The target was the bacterial phosphocarrier protein HPr.

Target sequence: MATIQTTIEIKEGDGLHARPASELAALAKTFKSDITLGFASKEANARSIISMLALGLKKGSVINLKADGEDSEEAIQEVIKFFENIH

Starting nanobody, numbered sequentially along the chain: QVQLQESGGGLVQTGGSLRLSCKASGRTSGTFDMAWSRQAPGKQREFVASISLGSGDTYYSGSVKGRFTVSRDNAKETVYLQMNDLKPEDSAVYYCAAVQYIDRRSPPVPLIYWGRGTQVTVSS

Structure prediction before any mutation:
């Protein structure tokens, strides 16, 4: 088991609003790892849409991604890809 | 439309407890998650707790973990927030939220509904 952390900037779209948050939650549920988003001293679990919406992420937000579990390397890479393709 | 009605707020002393309720009514088919958020004057609305109505999985913000418990009734139309060991910094308007997914013939964006809020005031 491994914990992997990285930071990313949200470069595209209107941030993590309801639709992209729902899509990220669905993606997060396919992994065994716990995926956590951090921003402005707040944290969200990627499986909880409402917790992610409460972060207030916008284009330009720099967030901390943490994946902890057996598939943490794959999980972190897929989440990075998700944010790179967000509208 | 889903309507959300919060209740159970009030004035309580530090160290006290309150139990909030949120009843969902109207077109409630497809509701998957319900949550509590709160907003104190001059601050941004912040996440408190959520529960998946399907799996029962719960999630908490760090500031309330260990003190608050979110739960649901058997009909999955009412969600509760048991708030123990209350502190003045817990004073806020508490809002209930629901995330509803409609079937594939509907818009793909999930629908988010918010209640009117209930005031919780914790005196020192």
């Amino acid at each position: 088991m491994a914990t992997i952390q990285t930071t990313i900037e949200i470069k595209e779209g209107d941030g993590l609003h309801a639709r992209p948050a729902s899509e990220l939650a669905a993606l997060a549920k396919t992994f065994k790892s716990d995926i956590t988003l951090g921003f402005a001293s707040k944290e969200a679990n990627a499986r909880s849409i409402i917790s992610m919406l409460a972060l207030g992420l916008k284009k330009g937000s720099v967030i901390n991604l943490k994946a902890d579990g057996e598939d943490s390397e794959e999980a972190i890479q897929e989440v990075i890809k998700f944010f790179e393709n967000i509208h | 439309q889903v309507q959300l009605q919060e209740s159970g707020g009030g004035l309580v002393q530090t160290g006290g407890s309150l139990r909030l309720s949120c009843k969902a009514s109207g077109r409630t088919s497809g509701t998957f998650d319900m949550a509590w958020s709160r907003q104190a004057p001059g601050k941004q609305r912040e996440f408190v707790a959520s529960i998946s109505l399907g799996s029962g999985d719960t999630y908490y913000s760090g500031s309330v973990k260990g003190r608050f418990t979110v739960s649901r009734d058997n009909a999955k139309e009412t969600v509760y927030l048991q708030m123990n060991d209350l502190k003045p910094e817990d004073s806020a308007v508490y809002y209930c939220a629901a995330v509803q997914y409609i079937d594939r013939r509907s818009p793909p964006v999930p629908l988010i509904y918010w209640g009117r809020g209930t005031q919780v005031t914790v005196s020192s």

All structures were modelled, and each gain, loss or retention of binding was assessed by computation rather than measured.

Ser52→Asp ranked far better than the starting nanobody and became the running best. The starting design had no reliable docked position, whereas this variant settled onto HPr with Asp52, in CDR2, forming a salt bridge to the target's Lys29. A carboxylate can complement the positive charge of lysine as a serine hydroxyl cannot, and this pairing probably helped to fix the orientation.

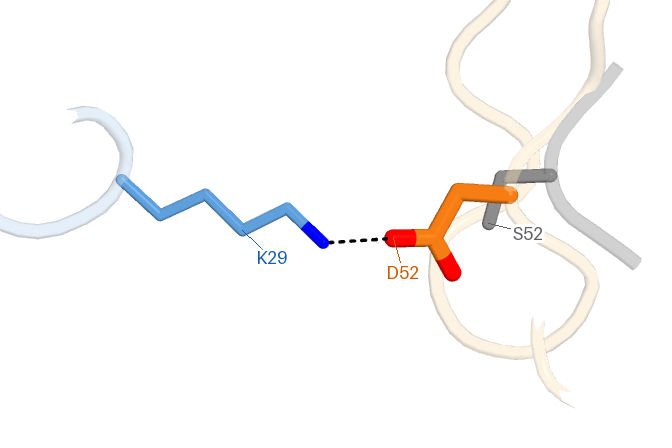
Ser52→Asp beside the target's Lys29, with the old side chain in gray, the new one in orange and the target residue in blue. These views use one predicted model apiece and draw its polar contacts as dashes; some don't hold up in repeat predictions, and the text doesn't count them.

Met34→Arg was predicted to be deleterious and was dropped. Neither side chain at this CDR1 position made a consistent contact with HPr, but the binder's Ile112 lost its packing against the target's Ile50. Position 34 usually points into a nanobody's core, so a charge there may have disturbed the loops indirectly.

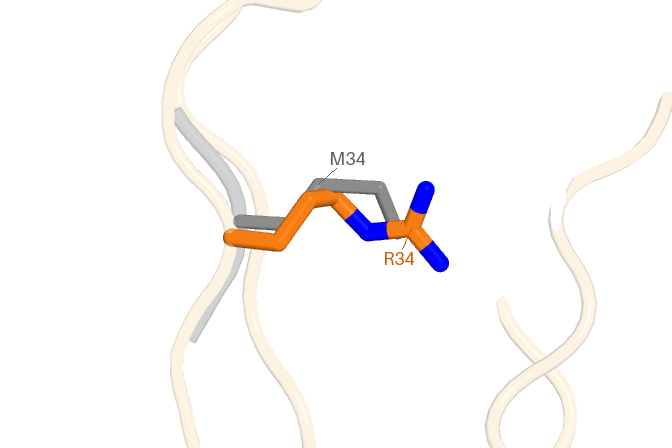
Met34→Arg, with no target residue near enough to be drawn.

With Asp33→Tyr + Val99→Ile + Tyr101→Met + Pro110→Gln, computed binding went down sharply, and the variant was discarded. In the running best, CDR3 residue Val99 lay against HPr's Ile50, and Pro110 rested on its Ala18, Arg19 and Ser22. The binder's Asp33 and Tyr101 only grazed the target's Ile49 and Ser22, respectively. The variant could not be docked with confidence. Added bulk or loss of the rigid proline might have spoiled the fit, but no single mutation could be blamed.

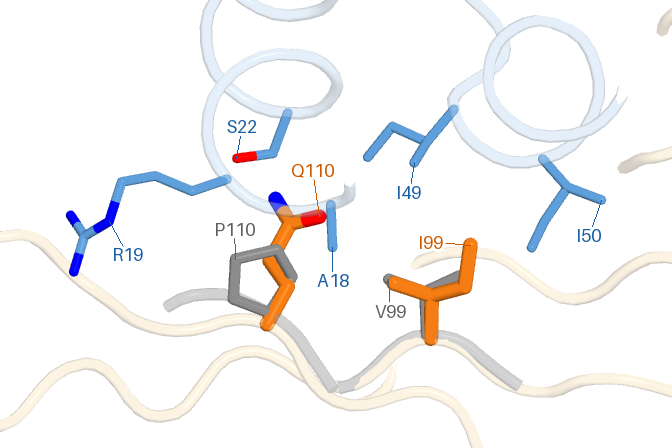
Pro110→Gln and Val99→Ile, with the variant laid onto the earlier pose near target Ala18, Arg19, Ser22, Ile49 and Ile50.

Ser50→Leu + Asp52→Ser + Tyr101→Leu + Val109→Thr underperformed the running best in silico by a wide margin and had no dependable binding mode. The binder's Ser50, in CDR2, had hydrogen-bonded to HPr's Ser48, which a leucine side chain cannot do, and reverting Asp52 removed the charge paired with HPr's Lys29. Tyr101 and Val109 had only brushed the target, at Ser22 and Arg19. The polar losses were the likelier cause, although they were not isolated here.

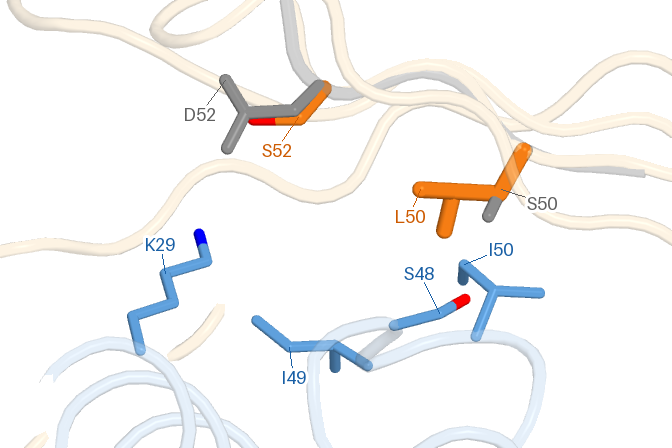
Ser50→Leu and Asp52→Ser, with the variant laid onto the earlier pose near target Lys29, Ser48, Ile49 and Ile50.

Phe32→Trp + Asp52→Asn + Tyr101→Leu + Pro110→Val also ranked far worse, leaving no convincing complex. Phe32, in CDR1, had packed against HPr's Ile49, where tryptophan would need more room. Asparagine kept the shape of Asp52 without its charge, while valine replaced the proline ring that had sat on the target's Ala18, Arg19 and Ser22. Any of these, or the change at Tyr101, could have contributed.

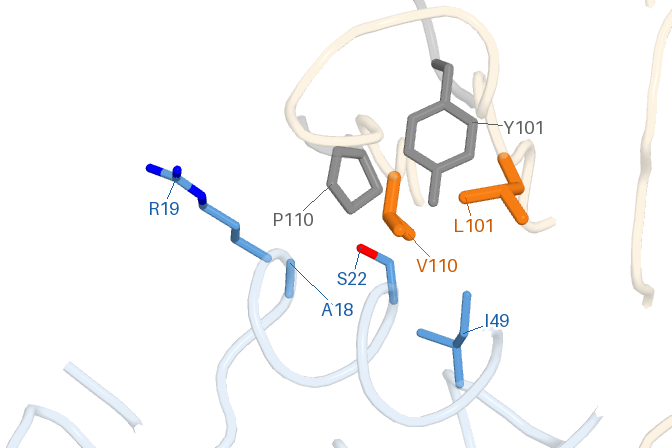
Pro110→Val and Tyr101→Leu, shown with target Ala18, Arg19, Ser22 and Ile49.

Asp33→Glu was predicted to be beneficial and joined Asp52 in the new running best. Aspartate at this CDR1 position had scarcely reached HPr's Ile49. Glutamate packed along the target's Ser48, Ile49 and Ile50, and hydrogen-bonded to Ser48 and to the backbone of both isoleucines. These isoleucines lie at the start of a helix, where exposed backbone NH groups welcome an acceptor. The extra methylene apparently brought the carboxylate within reach of them.

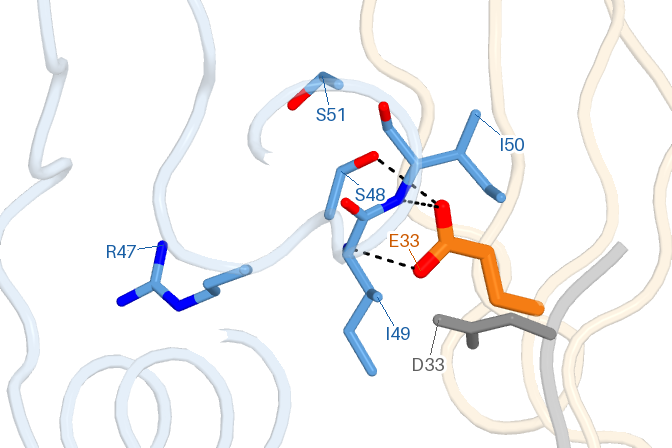
Asp33→Glu, shown with target Arg47, Ser48, Ile49, Ile50 and Ser51.

Phe32→Ile + Glu33→Leu + Tyr59→Ser + Val99→Tyr was expected to hurt binding badly and was set aside. No reliable pose remained. Leucine could not make the side-chain hydrogen bonds of Glu33, and serine lacked the ring with which Tyr59, in CDR2, had covered HPr's Asn45, Arg47 and Ser48. The residues that had packed on the target's Ile49 and Ile50, Phe32 and Val99, changed shape too, so the loss could not be apportioned.

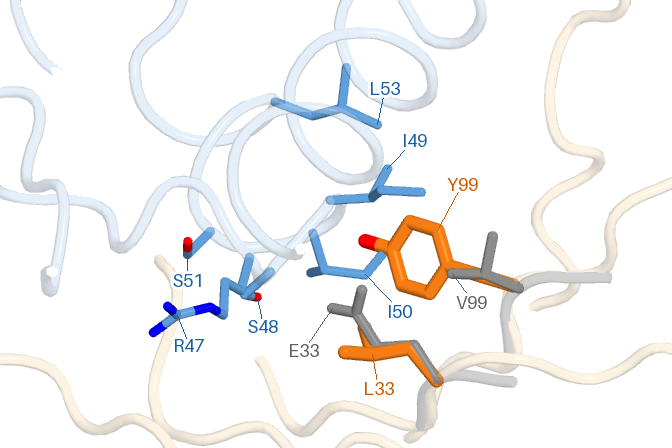
Glu33→Leu and Val99→Tyr, with the variant laid onto the earlier pose near target Arg47, Ser48, Ile49, Ile50, Ser51 and Leu53.

Computed binding went down with Ile112→Thr, which was not kept. This CDR3 isoleucine had packed against HPr's Ile50 and Leu53, whereas threonine retained only a glancing contact with Leu53. A smaller side chain bearing a hydroxyl was presumably a poor partner for that hydrophobic patch.

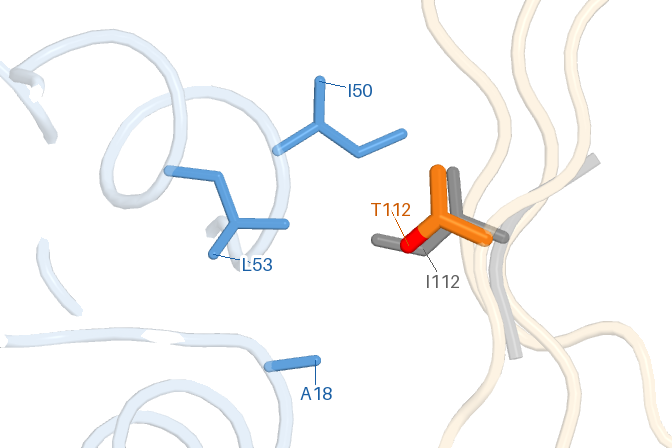
Ile112→Thr, shown with target Ala18, Ile50 and Leu53.

Tyr59→Met ranked far worse than the running best. Methionine still lay against the same HPr residues as tyrosine, Asn45, Arg47 and Ser48, so the contacts did not explain the drop. A flexible chain may simply have been a poor substitute for a flat, rigid ring.

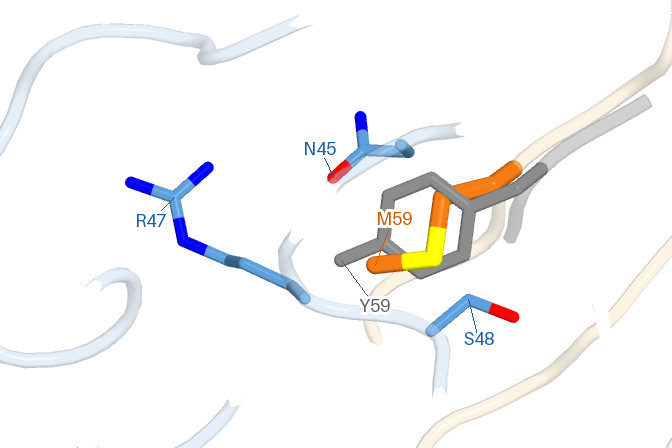
Tyr59→Met, shown with target Asn45, Arg47 and Ser48.

Ala35→Leu was predicted to be strongly deleterious. The methyl group of this CDR1 alanine had sat against HPr's Ile50, and with leucine the complex could no longer be modelled confidently. Although both residues are nonpolar, the site probably had no room for the larger one.

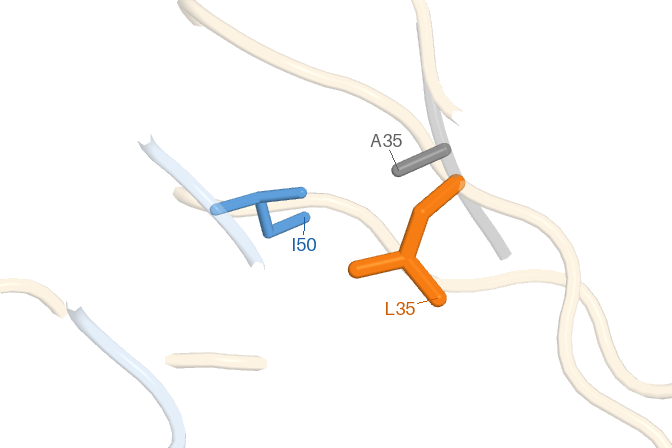
Ala35→Leu beside the target's Ile50.

For Glu33→Leu + Tyr59→Phe + Pro107→Ile + Ile112→Val, computed binding fell steeply, and the running best stood. The variant had no trustworthy pose. It gave up the Glu33 carboxylate that had bonded to HPr's Ser48 and the neighbouring backbone. It also altered CDR3 residue Pro107, which had rested on the target's Arg19, and trimmed the side chains at 59 and 112. Glu33→Leu, shared with an earlier large loss, was the main suspect but was not tested alone.

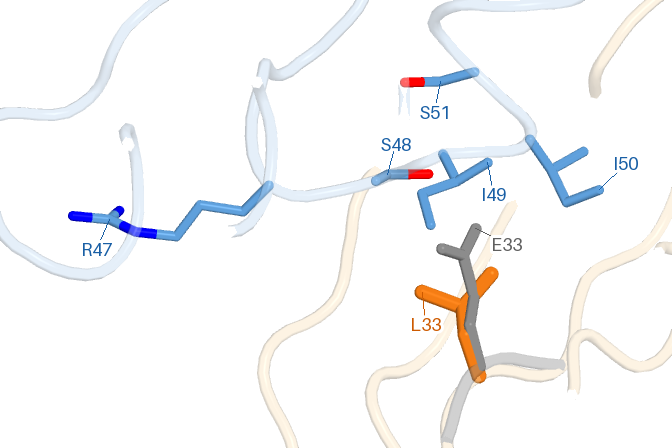
Glu33→Leu, with the variant laid onto the earlier pose near target Arg47, Ser48, Ile49, Ile50 and Ser51.

Tyr59→Phe by itself was predicted to be neutral and was not adopted. Phenylalanine stayed against HPr's Asn45 but no longer packed on Arg47 or Ser48. Taken with the methionine result, this suggested that the aromatic ring mattered more than the hydroxyl or the range of residues touched.

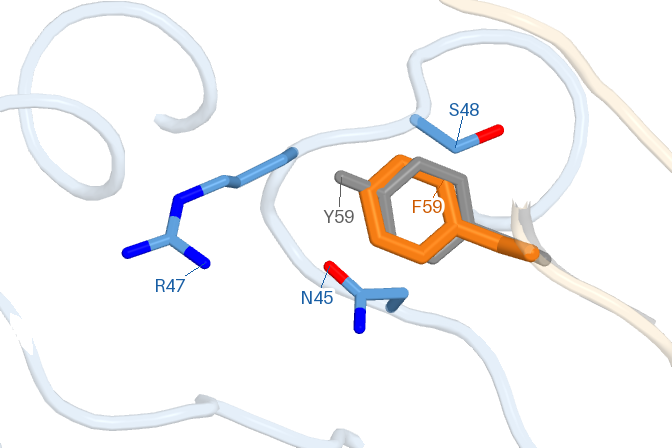
Tyr59→Phe, shown with target Asn45, Arg47 and Ser48.

Gly54→Ile + Ser106→Gly + Leu111→Lys + Ile112→Val outperformed the running best in silico, and all four mutations were carried forward. Position 54 in CDR2 and positions 106 and 111 in CDR3 had no lasting contact with HPr before or after. Val112 kept the packing against the target's Ile50 but lost Leu53. The contacts therefore did not account for the gain, and no one mutation could be credited. Since valine resembles threonine in size, the earlier loss at 112 seemed to owe more to polarity than to shortening.

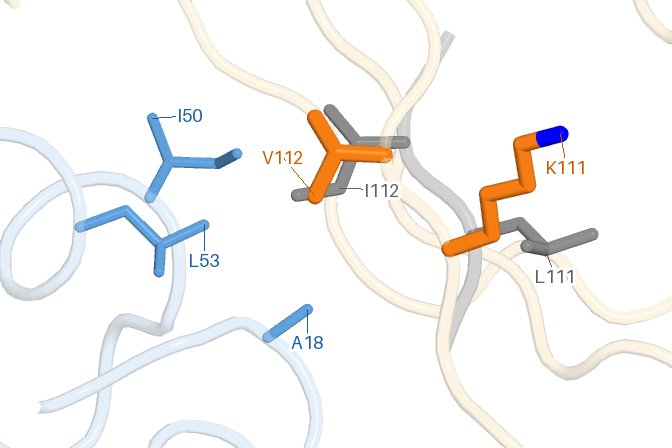
Ile112→Val and Leu111→Lys, shown with target Ala18, Ile50 and Leu53.

Pro107→Glu ranked about level with the new running best and was not retained. In this background the proline no longer touched HPr consistently, and glutamate only brushed the target's Arg19. Despite the opposite charges, no salt bridge appeared, which may explain the lack of benefit.

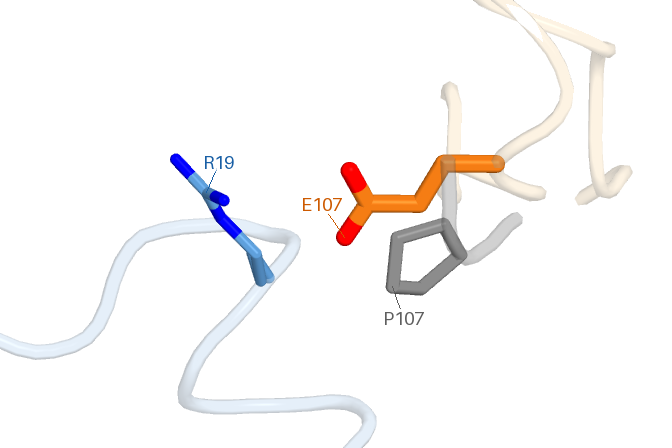
Pro107→Glu beside the target's Arg19.

Ala35→Pro was expected to hurt binding severely and was rejected. Alanine had packed against HPr's Ile50, while the proline variant found no reliable docked position. Proline lacks a backbone NH and may have distorted the strand carrying it. Together with the leucine result, this pointed to a site needing a small side chain on an undisturbed backbone.

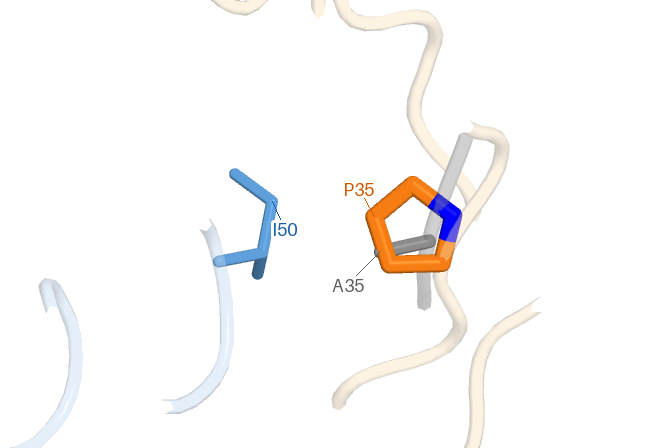
Ala35→Pro beside the target's Ile50.

Arg105→Gly left computed binding essentially unchanged, so the running best kept its arginine. Neither residue at this CDR3 position engaged HPr steadily, which was consistent with a long, charged side chain being dispensable there.

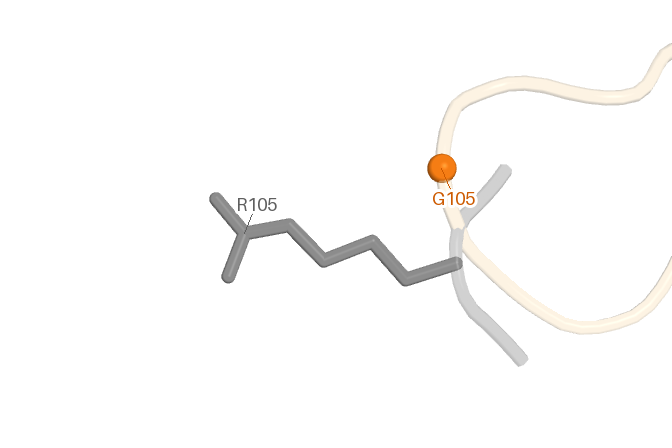
Arg105→Gly, with no target residue near enough to be drawn.

Tyr101→Thr performed on a par with the running best in silico and was not taken up. The tyrosine had only skimmed HPr's Ser22, and threonine made no persistent contact. This CDR3 ring evidently contributed little, making position 101 a less likely cause of the earlier losses in which it had been mutated.

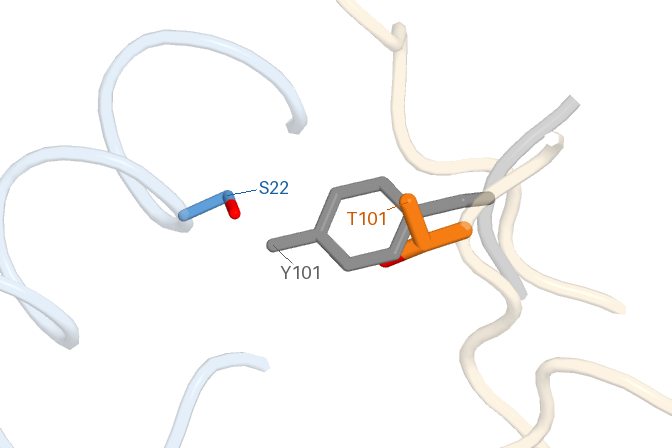
Tyr101→Thr beside the target's Ser22.

The best design overall carried Asp33→Glu + Ser52→Asp + Gly54→Ile + Ser106→Gly + Leu111→Lys + Ile112→Val. It ranked far better than the starting nanobody and had a confidently predicted interface.

Final sequence: QVQLQESGGGLVQTGGSLRLSCKASGRTSGTFEMAWSRQAPGKQREFVASIDLISGDTYYSGSVKGRFTVSRDNAKETVYLQMNDLKPEDSAVYYCAAVQYIDRRGPPVPKVYWGRGTQVTVSS

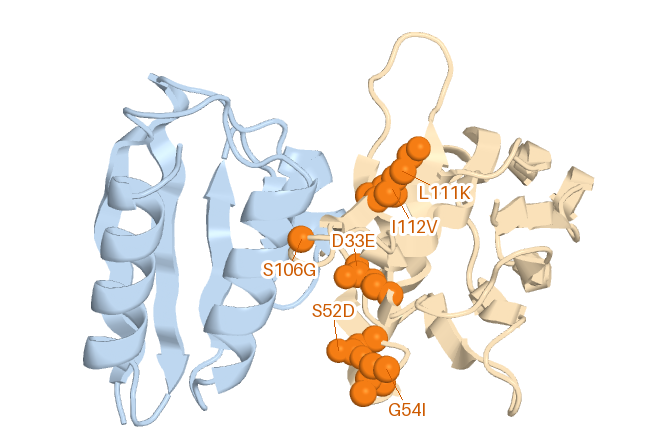
The final complex, with HPr in pale blue, the nanobody in pale orange and the side chains that differ from the start as orange spheres.

The predictions favored a binder that enclosed HPr's Ile50 in closely fitting nonpolar side chains, here Ala35, framework Phe47, Ala97, Val99 and Val112, with Phe32 against the target's Ile49. They also favored well-placed acids: Asp52 opposite the target's Lys29, and Glu33, long enough to reach the target's Ser48 and the backbone of Ile49 and Ile50. An aromatic residue, tyrosine or phenylalanine, was preferred at binder position 59, near HPr's Asn45. The binder's Ser50 hydrogen-bonded to the target's Ser48, and its Pro110 lay on Ala18, Arg19 and Ser22, although neither was tested alone. Binder positions 101, 105 and 107 tolerated the single substitutions tried. The computed results argued against bulk or proline at 35, a polar residue at 112, methionine at 59, arginine at 34, and combinations that removed either acid.